The binder covers a largely hydrophobic stretch of beta sheet, along with nearby loops and helices, on a methyltransferase family protein from Methylacidiphilum kamchatkense. Every structure and every effect on binding here is a computer prediction, not a measurement.

Target sequence: MLRQKKGYRKKPPFCFLHYDGVHIPLPDQSIDLIFSVAALQHIPKPFVYNLFFEIKRLLKPSGFAIFQIFSFQSFVLQEMNQEKWFEEIKRQITGKKTHWHYFYAKEELEIVLRYGTGFSAVDIRDGGGSYWTCAHCH

Starting binder: SKKNSGKPLLVFIDEDEAQDVEPKFNAAGLEITAKYSKKEDILIYTEKDEDGKIDEYEPDLSQ

Co-folded model of the target and the binder:
């Protein structure tokens, strides 16, 4: 289950934030830090790409976004051998598994964040199974 | 010593899959550390400038 947590005071008026997968109902340039841990791997890539635009919209000019993205290389090299990989694919295409993890290549992330979304600074670090990314426009 | 900040922070987390993490970056002349502790359900965000001055946020995640 994906959950959003905010650093605002509990109760008023922002106890919970509904995200419809397209738009986050918060003002432009209103957030100092956006932090995401183990949250994006269940979201189809086009929605994650759109979320990057929303993150850029939400961040103050002096703000940072720090987020975890699951690494394709680490998943294939460390979590699966060839046999397991094909078994997982078969489960997905036969409808026997109800969720899937989405994995990213480093080059893909750099292209999407720097050139697609327009963050002026992107630092992507391999964290042993996922990429840790710091993005900003300072 | 810790500082609590009321500054706006947005967190996306899957509490079932999240593990202890402490990524660090050098960005915009700052040394940035973001630490999540699953056991304590605590996020600590730290900025250290070139002079060694530390600003630290510990948002309340109990919401």
């Amino acid at each position: 289950m994906l959950r959003q947590k905010k650093g605002y005071r509990k109760k008023p008026p922002f106890c919970f934030l509904h995200y419809d997968g397209v738009h986050i109902p918060l003002p432009d340039q209103s957030i100092d830090l956006i932090f995401s841990v183990a949250a994006l791997q269940h979201i189809p890539k086009p929605f994650v790409y759109n979320l990057f635009f929303e993150i850029k919209r939400l961040l103050k000019p002096s703000g940072f976004a720090i987020f975890q993205i699951f690494s394709f290389q680490s998943f294939v090299l460390q979590e699966m051998n060839q046999e397991k990989w094909f078994e997982e694919i078969k489960r997905q295409i036969t409808g026997k598994k109800t969720h899937w993890h989405y994995f990213y290549a480093k080059e893909e992330l750099e292209i999407v964040l720097r050139y697609g979304t327009g963050f002026s600074a992107v630092d992507i670090r391999d964290g042993g199974g996922s990429y840790w990314t710091c993005a900003h426009c300072h | 010593s810790k500082k609590n900040s009321g500054k706006p922070l947005l967190v996306f987390i899957d509490e079932d899959e999240a593990q202890d993490v402490e990524p660090k970056f050098n960005a915009a002349g700052l040394e940035i550390t973001a630490k999540y502790s699953k056991k304590e359900d605590i996020l600590i965000y730290t900025e250290k400038d070139e002079d060694g001055k530390i600003d630290e946020y510990e948002p309340d995640l109990s919401q």

Edits always refer to binder residues. Each trial is made on, and compared with, the best design so far, called the reference.

Problem: Binder loop residue P23 rests against target W132. What does P23->S do?

Solution: The variant is expected to be a much weaker binder, and no reliable pose emerges. Serine probably offers too little nonpolar surface to the tryptophan.

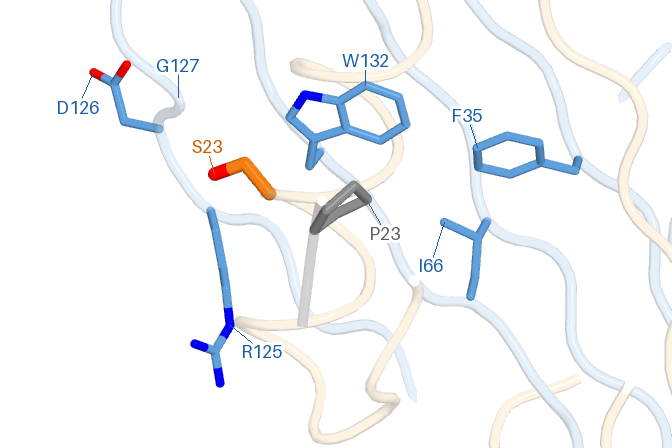
P23->S laid onto the earlier pose near target W132, with the old side chain gray, the new one orange and target residues blue. These views use one predicted model apiece and draw its polar contacts as dashes; only those that persist from model to model count as bonds in the text.

Problem: P23 touches target W132, Y36 target F35, and Y45 target L33. How does P23->L/Y36->M/Y45->V fare?

Solution: A weaker binder is expected. All three contacts survive, M36 adds target V37 and V45 adds target F64, but the pose shifts. These contacts do not explain the loss.

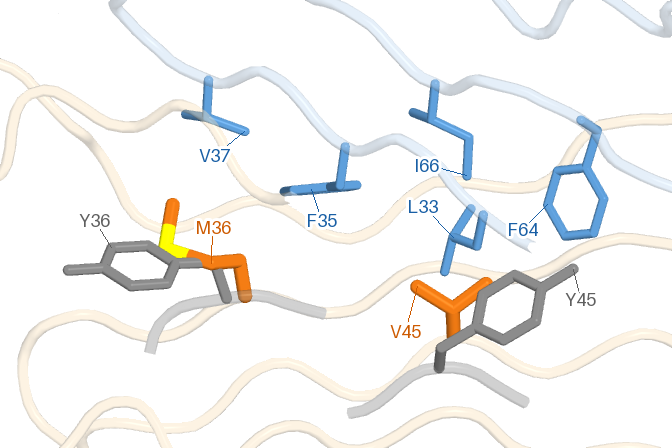
Y45->V and Y36->M near target L33, F35, V37 and F64.

Problem: L9, in the binder's first strand, lies on target L33, while E15 grazes target K5. What follows from L9->K/E15->F?

Solution: Expect a much weaker binder, with no trustworthy pose. A charge against the target's leucine is a plausible cause, though F15 may contribute.

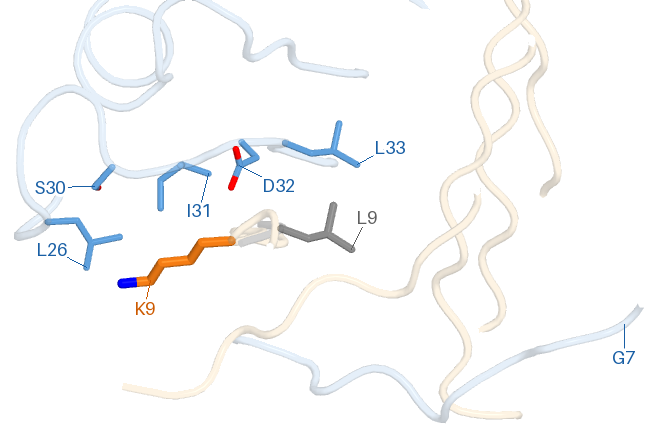
L9->K near target I31, D32 and L33.

Problem: A27, in the second strand, touches target F64 and H136. What happens with A27->I?

Solution: This is expected to be a stronger binder, and it becomes the reference. I27 keeps both contacts and adds target A121, V122, C134 and A135, apparently filling a hollow that alanine leaves open. The backbone of binder N26 also gains a hydrogen bond to target D123.

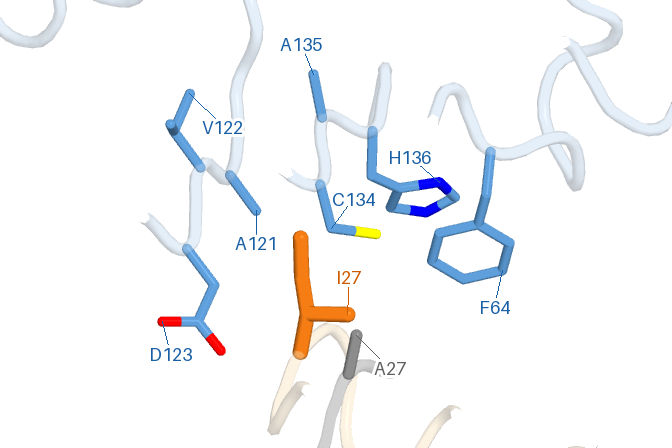
A27->I among target F64, A121, V122, C134 and H136.

Problem: I13 meets target V37, and L43, in the fourth strand, meets target F35. What about I13->M/L43->Y?

Solution: The pair is expected to give a much weaker binder, and its placement is uncertain. Either side chain could fit poorly, and this trial cannot tell which.

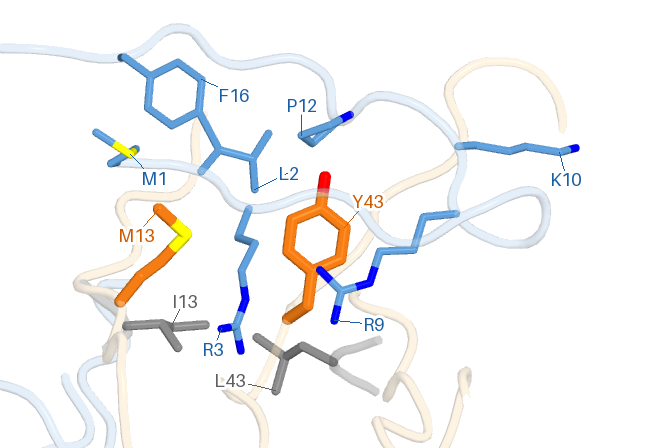
I13->M and L43->Y, with target M1, L2, R3 and F16.

Problem: V11 touches target F35, while F12 lies on target S36 and pairs its backbone with that strand. How does V11->W/F12->L compare?

Solution: Predicted binding is about the same, so the reference stays. W11 touches target G7 as well as F35, and L12 contacts target A39. The backbone bonds persist, which may explain the tolerance.

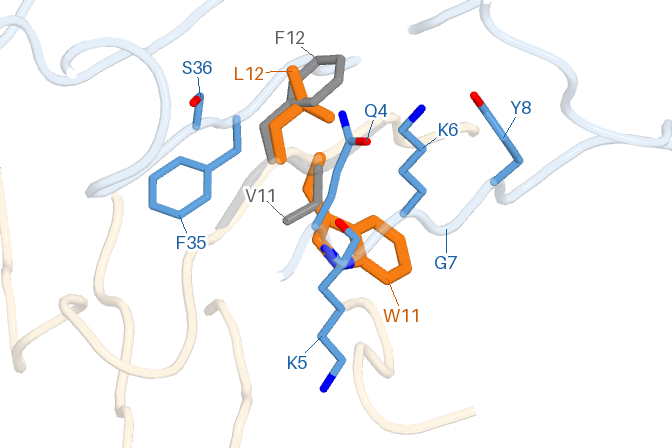
F12->L and V11->W near target G7, F35 and S36.

Problem: E15 forms a salt bridge with target K5, and A34, in the third strand, touches target F35. What comes of E15->W/A34->F?

Solution: The result is expected to be a weaker binder. W15 still touches target K5 but cannot pair charges with it. F34 adds target I66, yet the pose shifts and binder Y36 leaves target F35, suggesting crowding.

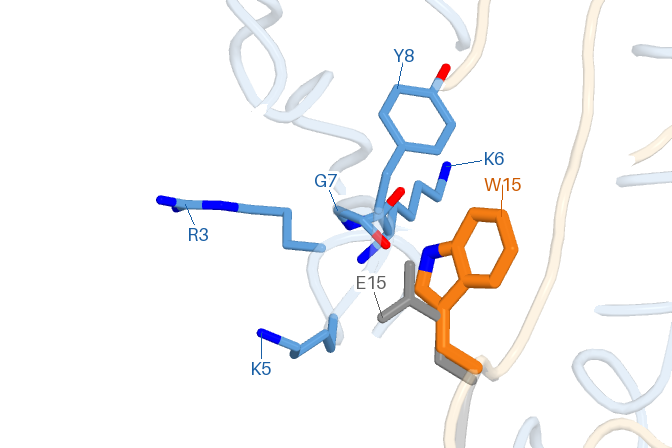
E15->W beside target K5.

Problem: F25 nestles among target I66, D123, R125, W132, T133 and C134, and A28 touches target F64 and H136. What does F25->Y/A28->E do?

Solution: A much weaker binder is expected. Y25 hydrogen-bonds to the backbone of target W132, but the pose shifts and E28 merely brushes target H138. Both edits bring polar groups to a largely nonpolar surface, so either may be costly.

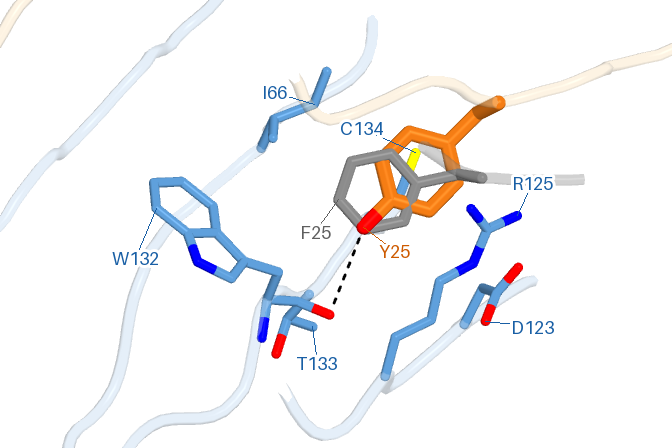
F25->Y among target I66, D123, R125, W132 and C134.

Problem: V11 sits on target F35, and the terminal Q63 on target R9. How does V11->L/Q63->N fare?

Solution: The variant is expected to be a comparable binder and is not kept. L11 holds target F35 and reaches R9, while N63 only skims target K11. Both edits preserve the side chain's character.

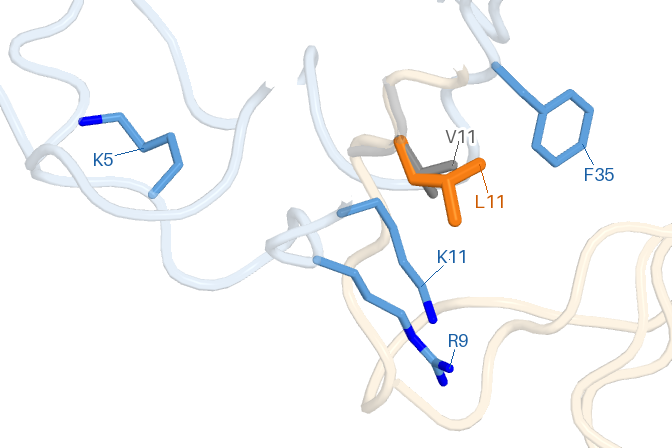
V11->L near target R9 and F35.

Problem: P8 touches target P12 and I31 and makes backbone bonds with target D32 and L33, while V11 contacts target F35. What follows from P8->K/V11->L?

Solution: We expect a stronger binder, and both edits enter the reference. K8 touches target P13 and I31 and adds a hydrogen bond to D32. L11 stays on target F35, and binder L10 gains target L26. Lysine has the backbone NH that proline lacks, which may help strand pairing, though it is not tested alone.

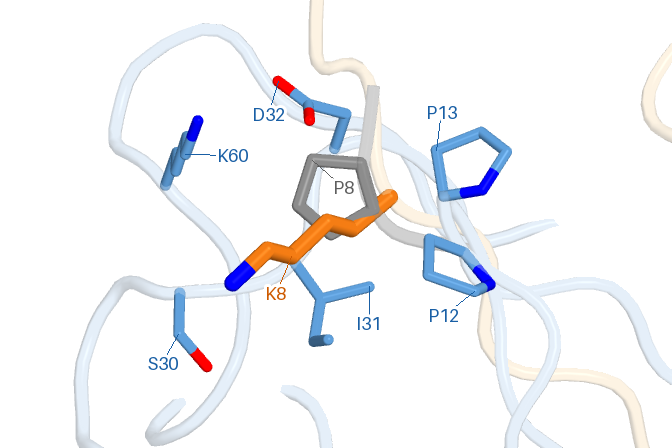
P8->K near target P12, P13, I31 and D32.

Problem: I27 occupies the hollow between target F64, A121 and C134, and Y45 lies on target L33 and I66. What about I27->S/Y45->F?

Solution: This one is expected to be a weaker binder. S27 trades its packing for a hydrogen bond to target H136. F45 adds target F35, but the pose shifts and binder A28 and L30 leave target F64. The emptied hollow is the likelier cause.

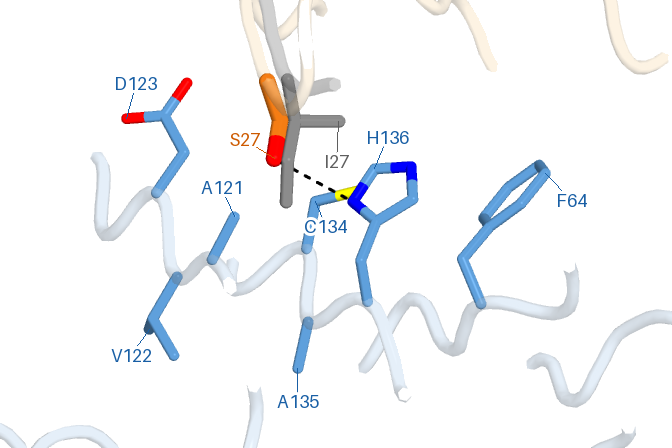
I27->S near target F64, C134 and H136.

Problem: L43 rests on target F35. What does L43->Y do alone?

Solution: By itself it is expected to make a much weaker binder, with no dependable pose. Tyrosine may be too bulky or polar here, and it could also account for the earlier I13->M/L43->Y result.

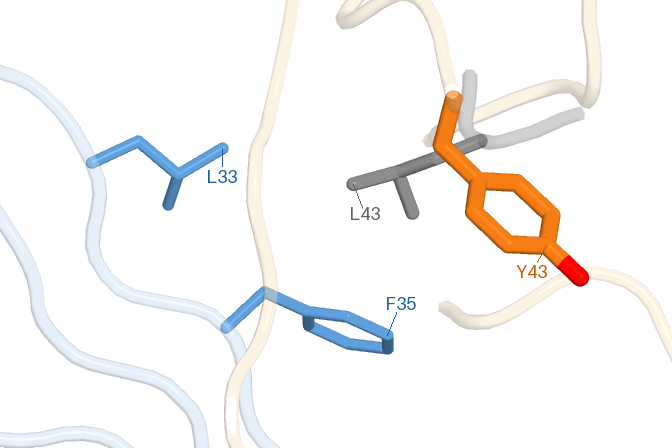
L43->Y laid onto the earlier pose beside target L33 and F35.

Problem: E15 now forms salt bridges with target R3 and R9, A34 touches target F35, and Y45 touches target L33 and I66. How does E15->A/A34->L/Y45->F fare?

Solution: Expect a much weaker binder. A15 makes no lasting contact, L34 stays on target F35, and F45 swaps target I66 for F64 as the pose shifts. Lost charge pairing and extra bulk at 34 are both plausible causes, as with E15->W/A34->F.

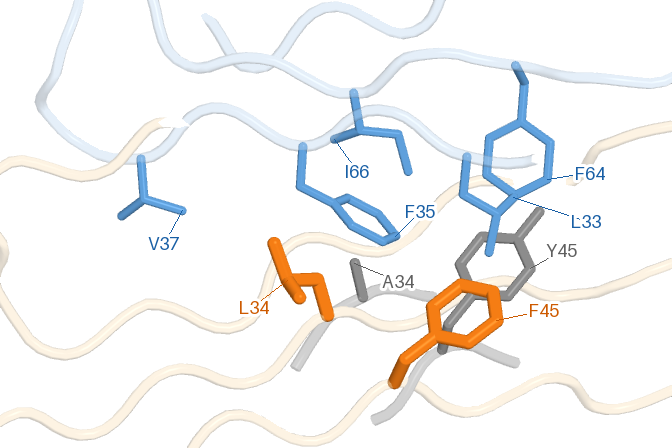
Y45->F and A34->L near target L33, F35, F64 and I66.

Problem: I13 lies on target V37 and makes a backbone bond with target R3, while Y45 covers target L33 and I66. What happens with I13->K/Y45->D?

Solution: A much weaker binder is expected. K13 hardly reaches target V37 and A39, and D45 only grazes target Q4. In the shifted pose, binder A34 and L43 leave target F35. Charges probably suit this greasy face poorly.

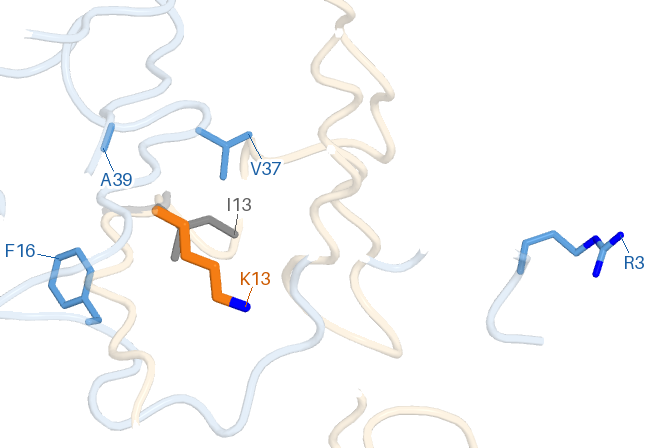
I13->K near target V37 and A39.

Problem: K53 and P59, in the fifth strand, have no stable target contact, while Q63 touches target R9 and K11. What comes of K53->E/P59->F/Q63->N?

Solution: The trio is expected to be a stronger binder and becomes the reference. F59 reaches target L33, while E53 and N63 make no lasting contact. The added hydrophobic cover is a reasonable explanation, but the three edits cannot be separated.

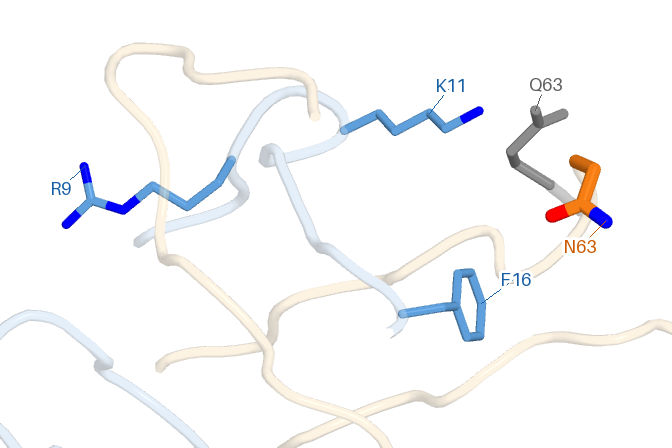
Q63->N near target R9 and K11.

Problem: L9 touches target L33, F12 packs against target I24, I34, S36 and L51, and A34 meets target F35. How does L9->I/F12->L/A34->P compare?

Solution: It is expected to be a weaker binder. I9 keeps its contact, L12 loses target I24 and I34 while gaining L2, and P34 adds target I66 in a shifted pose. Since leucine at 12 is tolerated in an earlier pair, proline distorting the third strand is a reasonable suspect.

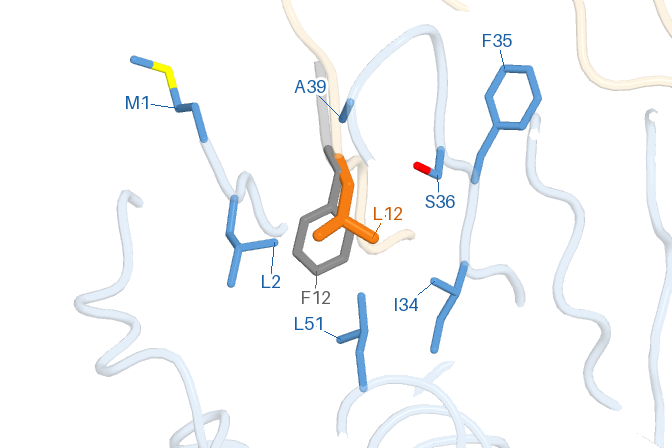
F12->L near target I34, S36 and L51.

Problem: F12 pairs its backbone with target F35 and V37, E17 hydrogen-bonds to target Q41, H42 and H101, and I32 touches target F64. What does F12->P/E17->D/I32->G do?

Solution: The expectation is a much weaker binder, without a credible pose. Proline cannot donate a backbone hydrogen bond, aspartate has a shorter reach, and glycine removes packing. Any of these could matter.

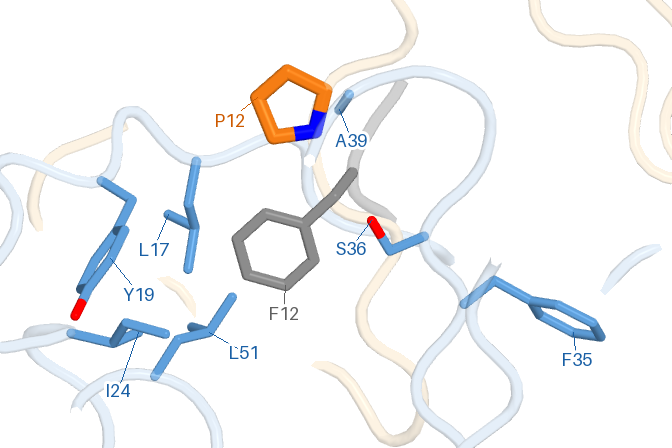
F12->P near target I24, F35, S36 and L51.

Problem: K24 just brushes target R125, and Y57 and E58 have no stable target contact. What about K24->A/Y57->P/E58->Q?

Solution: This is expected to be a much weaker binder. None of the new residues holds the target, the pose shifts, and binder A28 loses target H136. The contacts explain little, though proline may disturb the binder's own fifth strand.

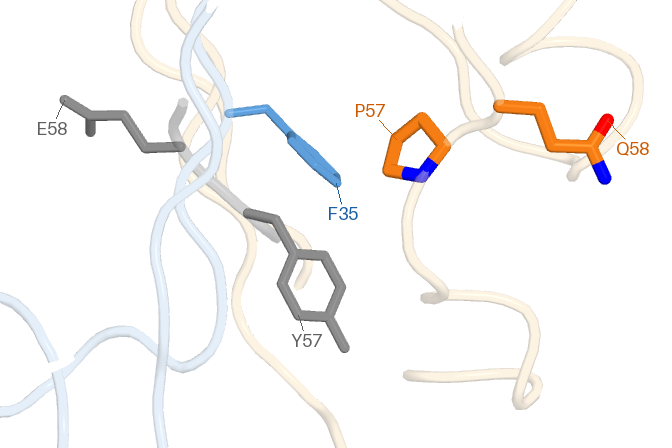
Y57->P and E58->Q with target F35, the old binder laid onto the new pose.

Problem: D14 hydrogen-bonds to target H42, E17 to target Q41, H42 and H101, and I27 fills the hollow beside target F64. How does D14->Y/E17->H/I27->N fare?

Solution: A weaker binder is expected, and the pose shifts. Y14 touches target H42 without the hydrogen bond, and H17 bonds only to that histidine. N27 bonds to the backbone of target A121 and C134 but loses V122 and A135. The thinner polar network and a polar group in the hollow may both cost.

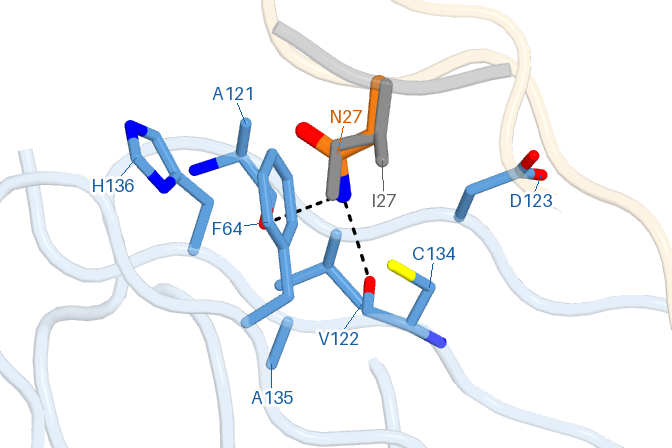
I27->N among target F64, A121, V122 and C134.

The best design carries P8->K/V11->L/A27->I/K53->E/P59->F/Q63->N. It has a confidently modelled interface and is expected to be a much stronger binder than the start.

Final binder: SKKNSGKKLLLFIDEDEAQDVEPKFNIAGLEITAKYSKKEDILIYTEKDEDGEIDEYEFDLSN

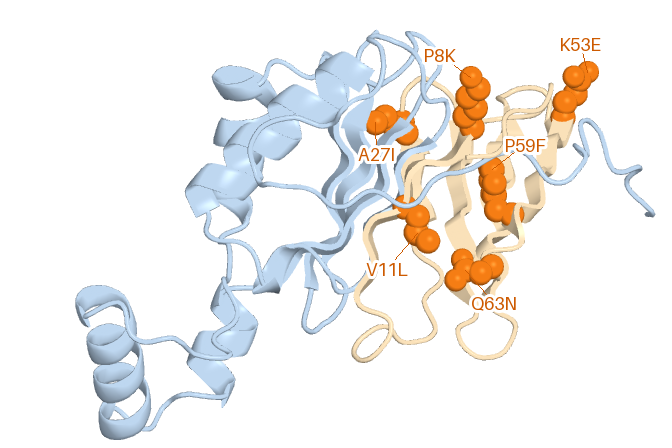
The final complex, with the target pale blue, the binder pale orange and the side chains that differ from the start as orange spheres.

For this target, the predictions favor a binder strand, positions 8 to 14, whose backbone pairs with target D32 to V37 and whose side chains at 9 to 13 are hydrophobic. They favor further nonpolar cover: P23 on target W132, F25 beside it, isoleucine at 27 in the hollow by target F64 and C134, a small A34 and an aliphatic L43 on target F35, and aromatic rings at 45 and perhaps 59 on target L33. At the rim, they favor acidic D14 and E17 near target H42, and possibly E15 near the target's basic N-terminus.

The clearest edits to avoid are serine at 23 and tyrosine at 43. Combined edits also argue against charges on the hydrophobic face, polar residues at 27, bulk at 34 and new prolines within strands.